# Designing a nanobody against a YjzC family protein

The target is a small bacterial protein of the YjzC family, shown here as a sequence that may be just one domain.

Target sequence: MPVFQKEKTMASKPVFRPGQEAPRSGQWEQIGPRGGRTGNERTVTRGEPLPPTPRPGMGYILVDPTKHGGRSK

Its binding site is a proline-rich stretch of strand and loop, P49 to P56, together with nearby residues including P18, G19 and R42.

The binder is a nanobody, numbered sequentially rather than by an antibody scheme.

Starting design: QVQLVESGGGLVQPGGRLRLSCAASGFTDSYIFFQWYRQSPGTERELVAAINSNGRVIDYGDSVKGRFTISRDNAKTTVYLEMNSLKPEDTATYYCSAVDSKPQYWGRGTQVTVSS

Predicted structure:
């Protein structure tokens, strides 16, 4: 299998959908329906629902968690 | 059961205006958010606007900013899309959608045609 598959540089990150509560504060990247990275990020606070996406079927991955006093959830 | 019913679509000249309504029924709690998507033949559905359960606007699509306004009635589960300065490229089927903790719900759509 080609090694240029970007999503496999580490264990796959969990993908979240619009409306699911963010388990951690930070920058969340919109990803395409097939898992393609878009580079478009939204700031979302832990416990708040992930926002709508430009197209149906897109999701979010956490790319830059915000620091907390202690540990992130 | 959950139902979303769009209304208010129609034929309008360029520069005209329309107001779309989305009546939601069968829900017992507030939605996480309501949204409008649209789709022209041969294209993917694209986000037009979204509003959260508190009445705060979340997003507008870039092509409609400044021309369209999403709002809701706090006493009812009705969401509106006020469309001003309509252009031929706004011609599409407009779908209301609601998101809660389960999968996204969709209405059947209402046609908007902007023709000179």
């Amino acid at each position: 299998m080609p090694v240029f598959q970007k999503e496999k540089t580490m264990a796959s990150k969990p993908v979240f959908r619009p409306g699911q509560e963010a388990p951690r504060s930070g920058q969340w990247e919109q990803i395409g329906p097939r898992g393609g990275r878009t580079g478009n990020e939204r700031t979302v606070t832990r416990g708040e629902p992930l926002p709508p996406t430009p197209r149906p079927g897109m999701g979010y991955i956490l790319v830059d968690p915000t620091k907390h006093g202690g540990r992130s959830k | 059961q959950v139902q979303l019913v769009e209304s208010g679509g129609g034929l309008v000249q360029p520069g005209g205006r329309l107001r779309l309504s989305c009546a939601a029924s069968g829900f017992t709690d507030s939605y996480i958010f309501f949204q409008w998507y649209r789709q022209s033949p041969g294209t993917e559905r694209e986000l037009v606007a979204a509003i959260n359960s508190n009445g705060r606007v979340i997003d507008y699509g870039d092509s409609v900013k400044g021309r369209f306004t999403i709002s809701r009635d706090n006493a009812k589960t009705t969401v509106y899309l006020e469309m001003n300065s309509l252009k031929p490229e706004d011609t599409a089927t407009y779908y209301c959608s609601a998101v809660d903790s389960k999968p996204q719900y969709w209405g059947r759509g209402t046609q908007v045609t902007v023709s000179s």

All structures and binding changes here are computed by a model, not measured. Each trial mutates the reference, the best binder so far, beginning with the starting design.

## Trial 1: F33Y + I58V

Problem: Binder F33, in CDR1, packs against target P18, P51 and P52, and I58, in CDR2, against P52. If I introduce F33Y + I58V, does predicted binding go down?

Solution: Yes, it drops, and the binder's placement becomes uncertain. An added hydroxyl may suit the nonpolar prolines poorly, or valine may be too short.

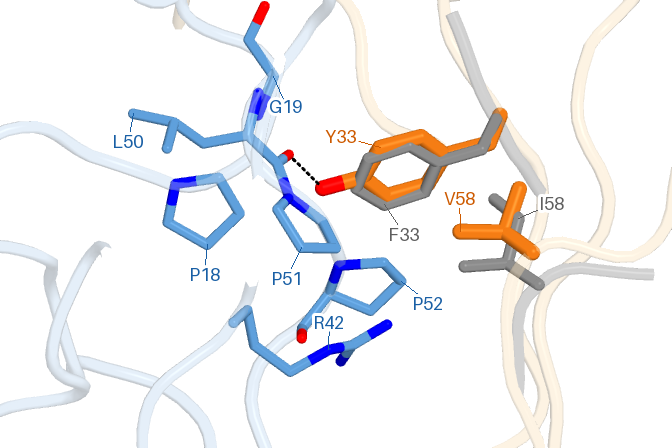
F33Y + I58V near target P18, P51 and P52, with old side chains gray, new ones orange and target residues blue. The close-ups each come from a single predicted structure, whose polar contacts are dashed; the description keeps to bonds found in a majority of the models.

## Trial 2: F33L + D59W

Problem: Binder F33 rests on the prolines, while D59, in CDR2, forms a salt bridge with target R42. How does F33L + D59W affect the predicted favourability of binding?

Solution: It falls sharply, leaving no reliable pose. Aromatic rings stack well on proline, so losing the ring may matter, as may losing the charge opposite R42.

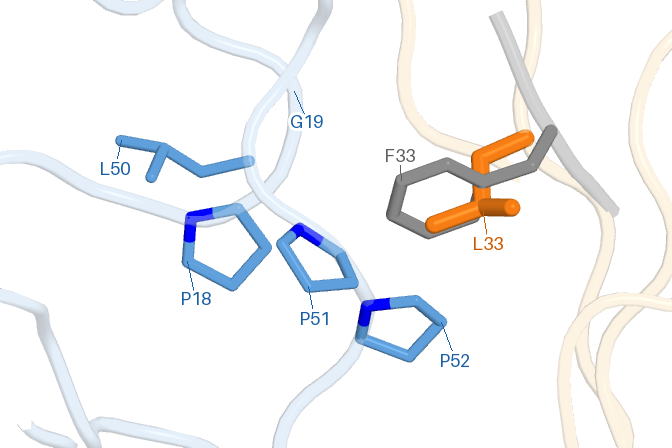
F33L, overlaid on the reference pose, near target P18, P51 and P52.

## Trial 3: D59E + V99N

Problem: Binder D59 pairs with target R42, and V99, in CDR3, grazes target P18 and G19. What does D59E + V99N do to predicted affinity?

Solution: It lowers it, and the pose is uncertain. Glutamate keeps the charge but may overreach, while polar asparagine may suit the nonpolar patch poorly.

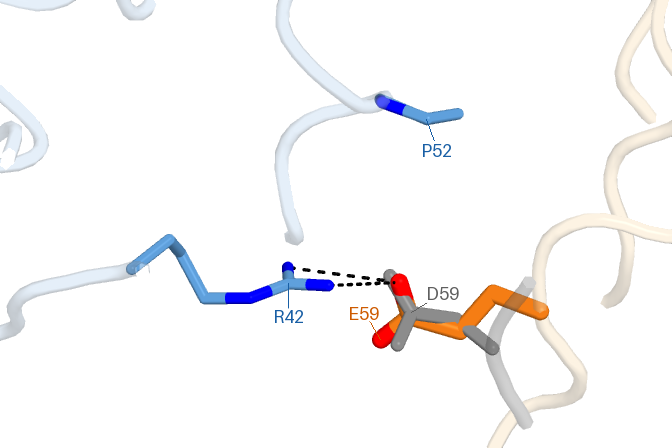
D59E near target R42 and P52.

## Trial 4: I58L + V99D

Problem: Binder I58 touches target P52, and V99 sits at the edge of target P18 and G19. With I58L + V99D, does modelled binding go down?

Solution: Yes, steeply, with no dependable pose. Burying aspartate against a nonpolar surface is probably costly, though leucine's different branching could contribute.

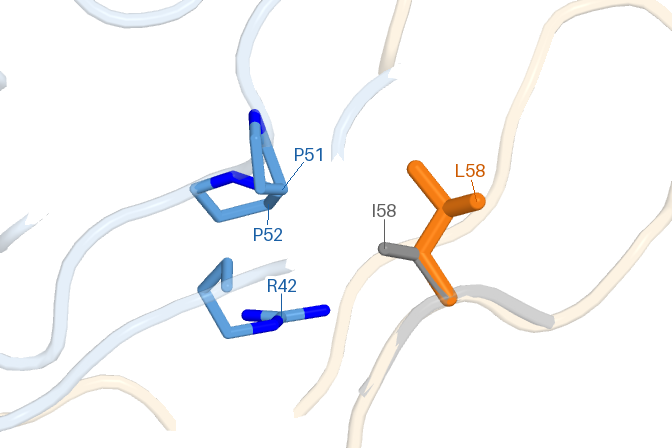
I58L, overlaid on the reference pose, near target R42, P51 and P52.

## Trial 5: I32N + V99D

Problem: Binder I32, in CDR1, lies against target G19 and P49, while V99 brushes target P18 and G19. How does the computed favourability of binding respond to I32N + V99D?

Solution: It goes far down, and the model cannot place the binder confidently. A second large loss with V99D casts suspicion on that charge, without isolating it.

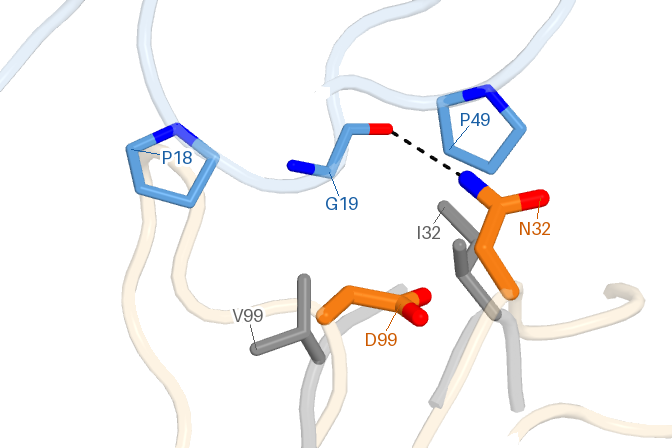
I32N + V99D near target P18, G19 and P49.

## Trial 6: I32F + I58L

Problem: Binder I32 contacts target G19 and P49, and I58 contacts P52. Tell me what I32F + I58L does to expected affinity.

Solution: It lowers it greatly, with no trustworthy pose. Both positions stay hydrophobic, so shape is the likelier problem.

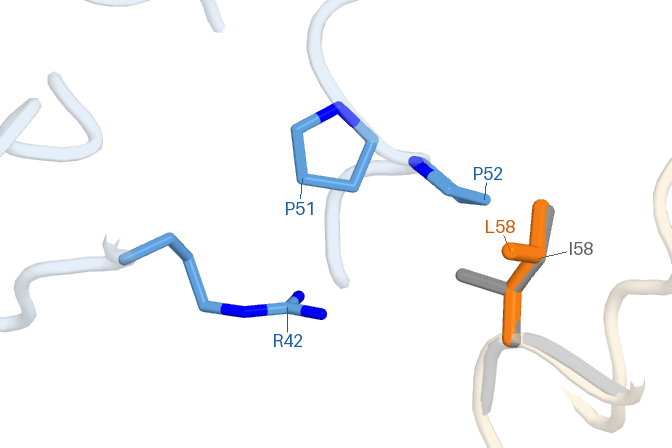
I58L, overlaid on the reference pose, beside target R42, P51 and P52.

## Trial 7: D100T + S101R

Problem: Binder D100 and S101, both in CDR3, make no lasting target contact. If I introduce D100T + S101R, does predicted binding go down?

Solution: No, it goes up, and this design becomes the reference. R101 forms a salt bridge with target E21, while T100 makes no steady contact. The bridge plausibly helps, but so might removing a negative charge near E21.

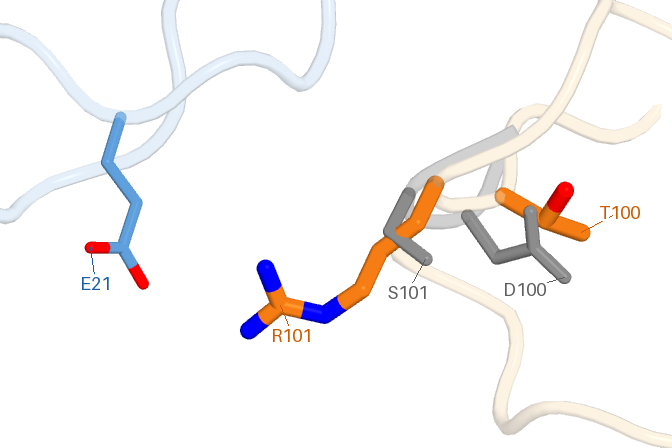
D100T + S101R near target E21.

## Trial 8: V99L + P103R

Problem: Binder V99 only skims target P18 and G19, and P103, also in CDR3, has no stable contact. How is the modelled favourability of binding affected by V99L + P103R?

Solution: It goes up, and both mutations join the reference. L99 packs against target P18, G19 and P52, probably filling space that valine leaves open. R103 finds no steady partner.

CDR1 contacts shift too. Binder Y31 gains target P49, F33 trades P18 for P49 and L50, and I32 loses G19 and P49.

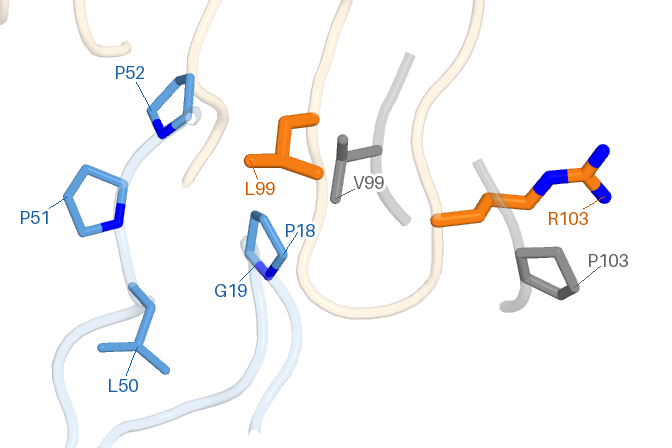
V99L + P103R with target P18, G19 and P52.

## Trial 9: L99M + R101S

Problem: Binder L99 covers target P18, G19 and P52, and R101 bridges to target E21. What does L99M + R101S do to predicted affinity?

Solution: It lowers it greatly. M99 keeps leucine's contacts and adds target P51, while S101 hydrogen-bonds to E21. The lost charge pairing may cost something, as may ordering a flexible methionine.

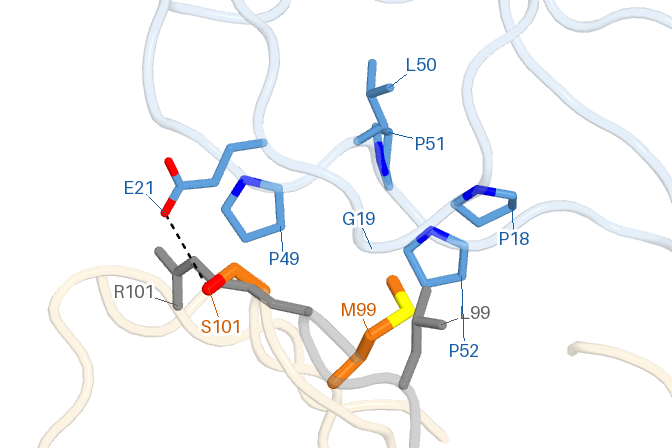
L99M + R101S near target P18, G19, E21 and P52.

## Trial 10: Q35Y + R101L

Problem: In the reference, binder Q35, in CDR1, packs against target P52, and R101 pairs with target E21. With Q35Y + R101L, does computed binding go down?

Solution: Yes, heavily, and no clear pose emerges. Tyrosine may crowd P52, and leucine cannot pair with the glutamate.

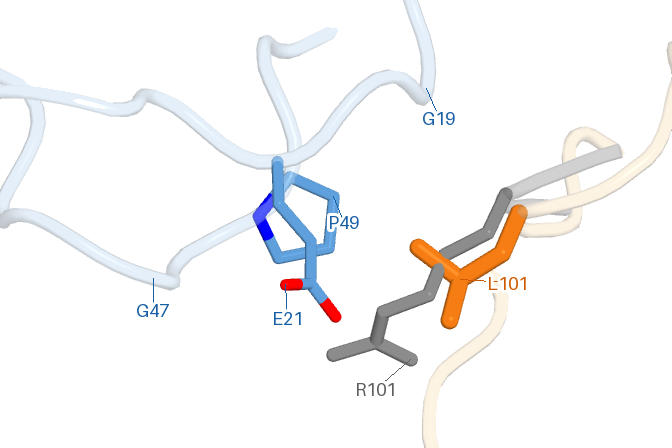
R101L, overlaid on the reference pose, near target G19, E21 and P49.

## Trial 11: F33D + R101D

Problem: Binder F33 spans target P49 through P52, and R101 pairs with target E21. How does F33D + R101D affect the predicted favourability of binding?

Solution: It plunges, and the pose is unresolved. One aspartate probably sacrifices nonpolar packing, while the other may repel E21.

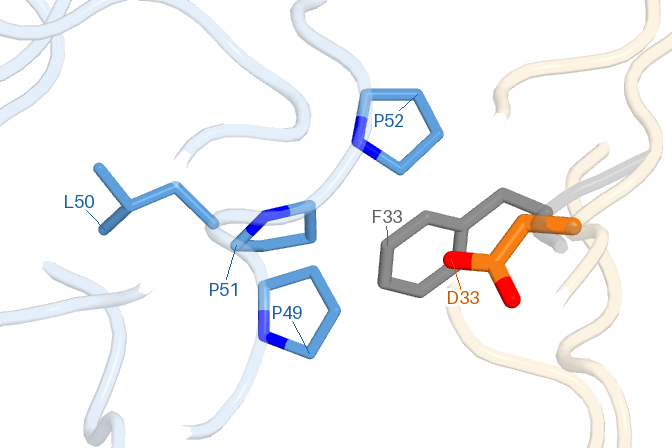
F33D, overlaid on the reference pose, near target P49, L50, P51 and P52.

## Trial 12: Y31R + I32T

Problem: Binder Y31, in CDR1, leans on target P49, while I32 now has no lasting contact. Tell me what Y31R + I32T does to expected affinity.

Solution: It raises it, making this the new reference. R31 keeps P49 and adds packing and a salt bridge with target E21, while T32 makes no steady contact. Arginine probably suits this spot because its long chain can lie on proline while its tip reaches the acid.

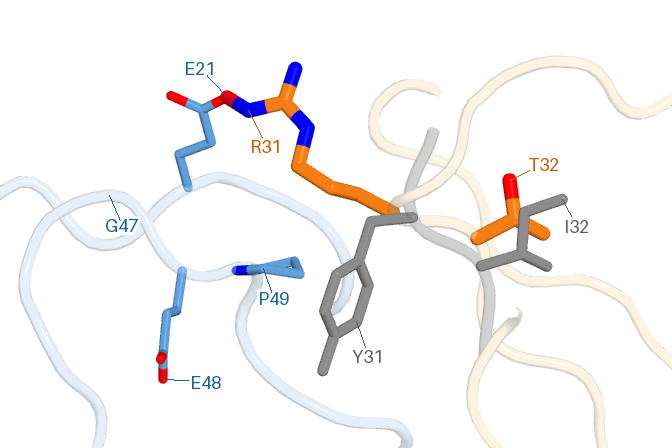
Y31R + I32T near target E21 and P49.

## Trial 13: R31G + L99M

Problem: Binder R31 engages target E21 and P49, and L99 covers target P18, G19 and P52. If I introduce R31G + L99M, does predicted binding go down?

Solution: Yes, it drops sharply. G31 loses E21 and scarcely reaches P49, M99 retains leucine's contacts, and binder L47 gains packing on target T53. Glycine may loosen CDR1, but L99M now features in two large losses, which its contacts do not explain.

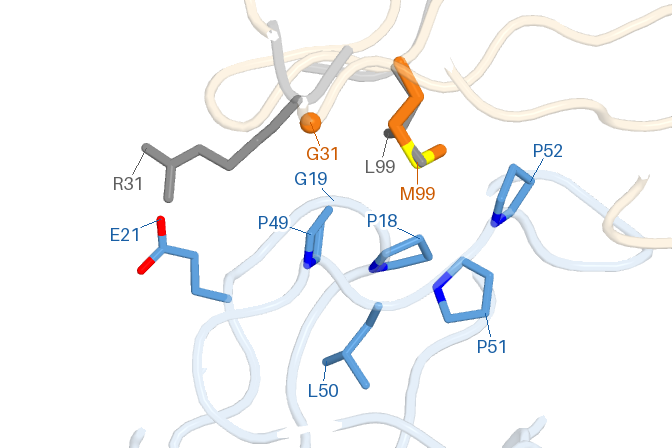
R31G + L99M near target P18, G19, E21, P49 and P52.

## Trial 14: Q35Y + I58W

Problem: Binder Q35 sits against target P52, and I58 now only grazes target P51. How does the modelled favourability of binding respond to Q35Y + I58W?

Solution: It goes far down. Y35 packs against P52 and W58 against P51, but binder F33 loses target L50, binder A50 loses P52, and binder W106 loses P56. The bulky rings may wedge the surfaces apart.

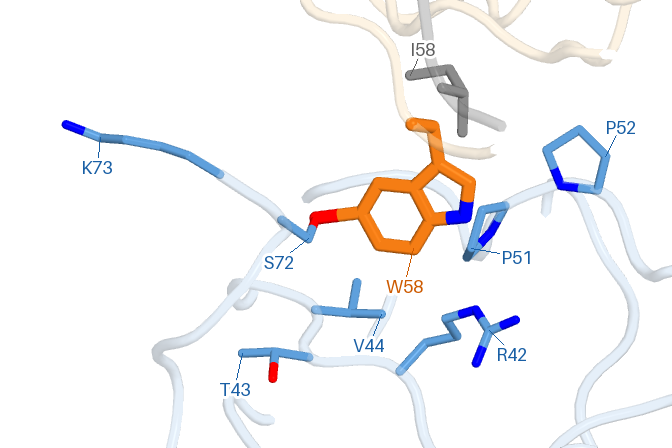
I58W near target R42, P51 and P52.

## Trial 15: Q35N + R101A

Problem: Binder Q35 touches target P52, and R101 bridges to target E21. What does Q35N + R101A do to predicted affinity?

Solution: It leaves it about unchanged, so the reference stays. N35 keeps P52, A101 merely brushes target R17, G19 and Q20, and binder L47 gains packing on target T53. The R101 bridge seems dispensable here, perhaps because binder R31 is available to E21, or because Q35N compensates.

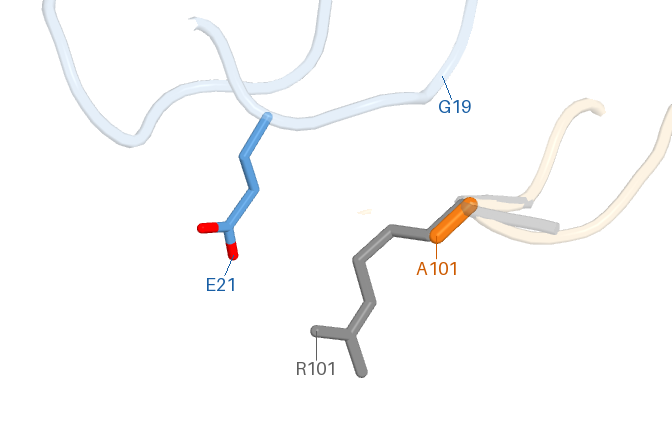
R101A near target G19 and E21.

## Trial 16: R31V + R101Y

Problem: Binder R31 and R101 both pair with target E21, and R31 also lies on P49. With R31V + R101Y, does computed binding go down?

Solution: No, it holds roughly steady, and the reference is kept. V31 has no stable contact, Y101 makes a backbone hydrogen bond with target R17, and binder T32 picks up target P49. These contacts may offset the lost bridges, so pairing with E21 appears replaceable.

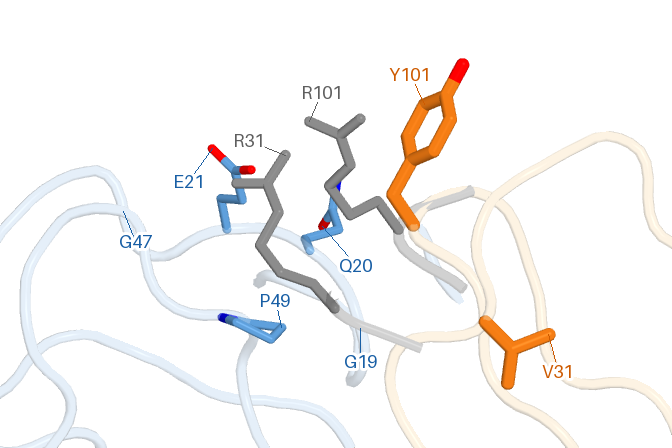
R31V + R101Y near target G19, E21 and P49.

## Trial 17: Q35Y + I58M

Problem: Binder Q35 packs against target P52, and I58 lightly touches target P51. How is the predicted favourability of binding affected by Q35Y + I58M?

Solution: It falls steeply, without a reliable pose. Q35Y accompanies a large loss with each of three different partners, suggesting too little room for a ring beside P52.

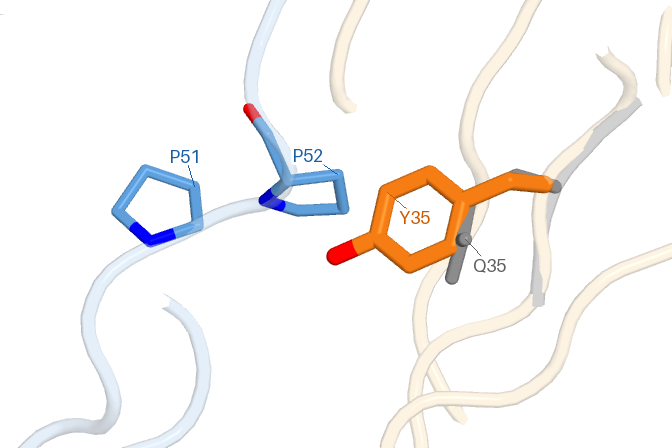
Q35Y, overlaid on the reference pose, near target P51 and P52.

## What this target wants from a binder

The best design comes from trial 12 and carries Y31R + I32T + V99L + D100T + S101R + P103R. It is predicted to bind far better than the starting design, with a confidently modelled interface.

Final design: QVQLVESGGGLVQPGGRLRLSCAASGFTDSRTFFQWYRQSPGTERELVAAINSNGRVIDYGDSVKGRFTISRDNAKTTVYLEMNSLKPEDTATYYCSALTRKRQYWGRGTQVTVSS

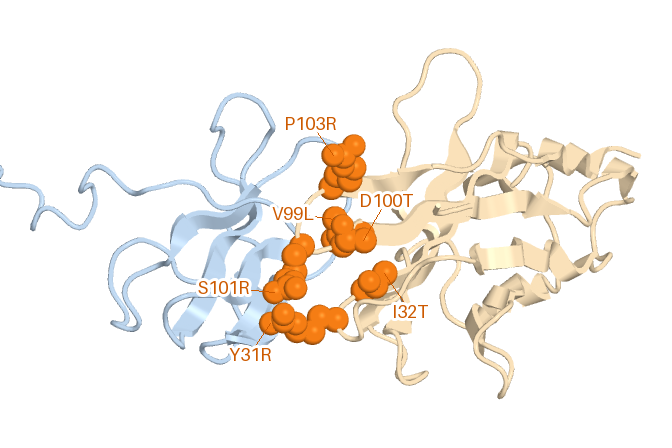
The final complex, with the target pale blue, the binder pale orange and side chains that differ from the start as orange spheres.

The predictions favor close nonpolar packing on the target's prolines: phenylalanine at binder position 33 across target P49 to P52, and leucine at 99 over target P18, G19 and P52. Binder A50 and a modest amide at 35 also sit against P52.

The framework, never mutated here, holds the rest of that stretch. Binder Y37 and L47 hydrogen-bond to the backbone of target T53 and P54 respectively, while binder Y37, R45 and W106 pack against target P56.

Around this core, the predictions favor complementary charges: binder D59 with target R42, binder E44 with target R55, and arginines at 31 and 101 with target E21, although other contacts can apparently stand in for those arginines.

They disfavor tyrosine at 35, methionine or polar residues at 99, aspartate at 101, and every tested replacement of F33, I58 or D59. Because all mutations come in pairs, each of these preferences remains an inference.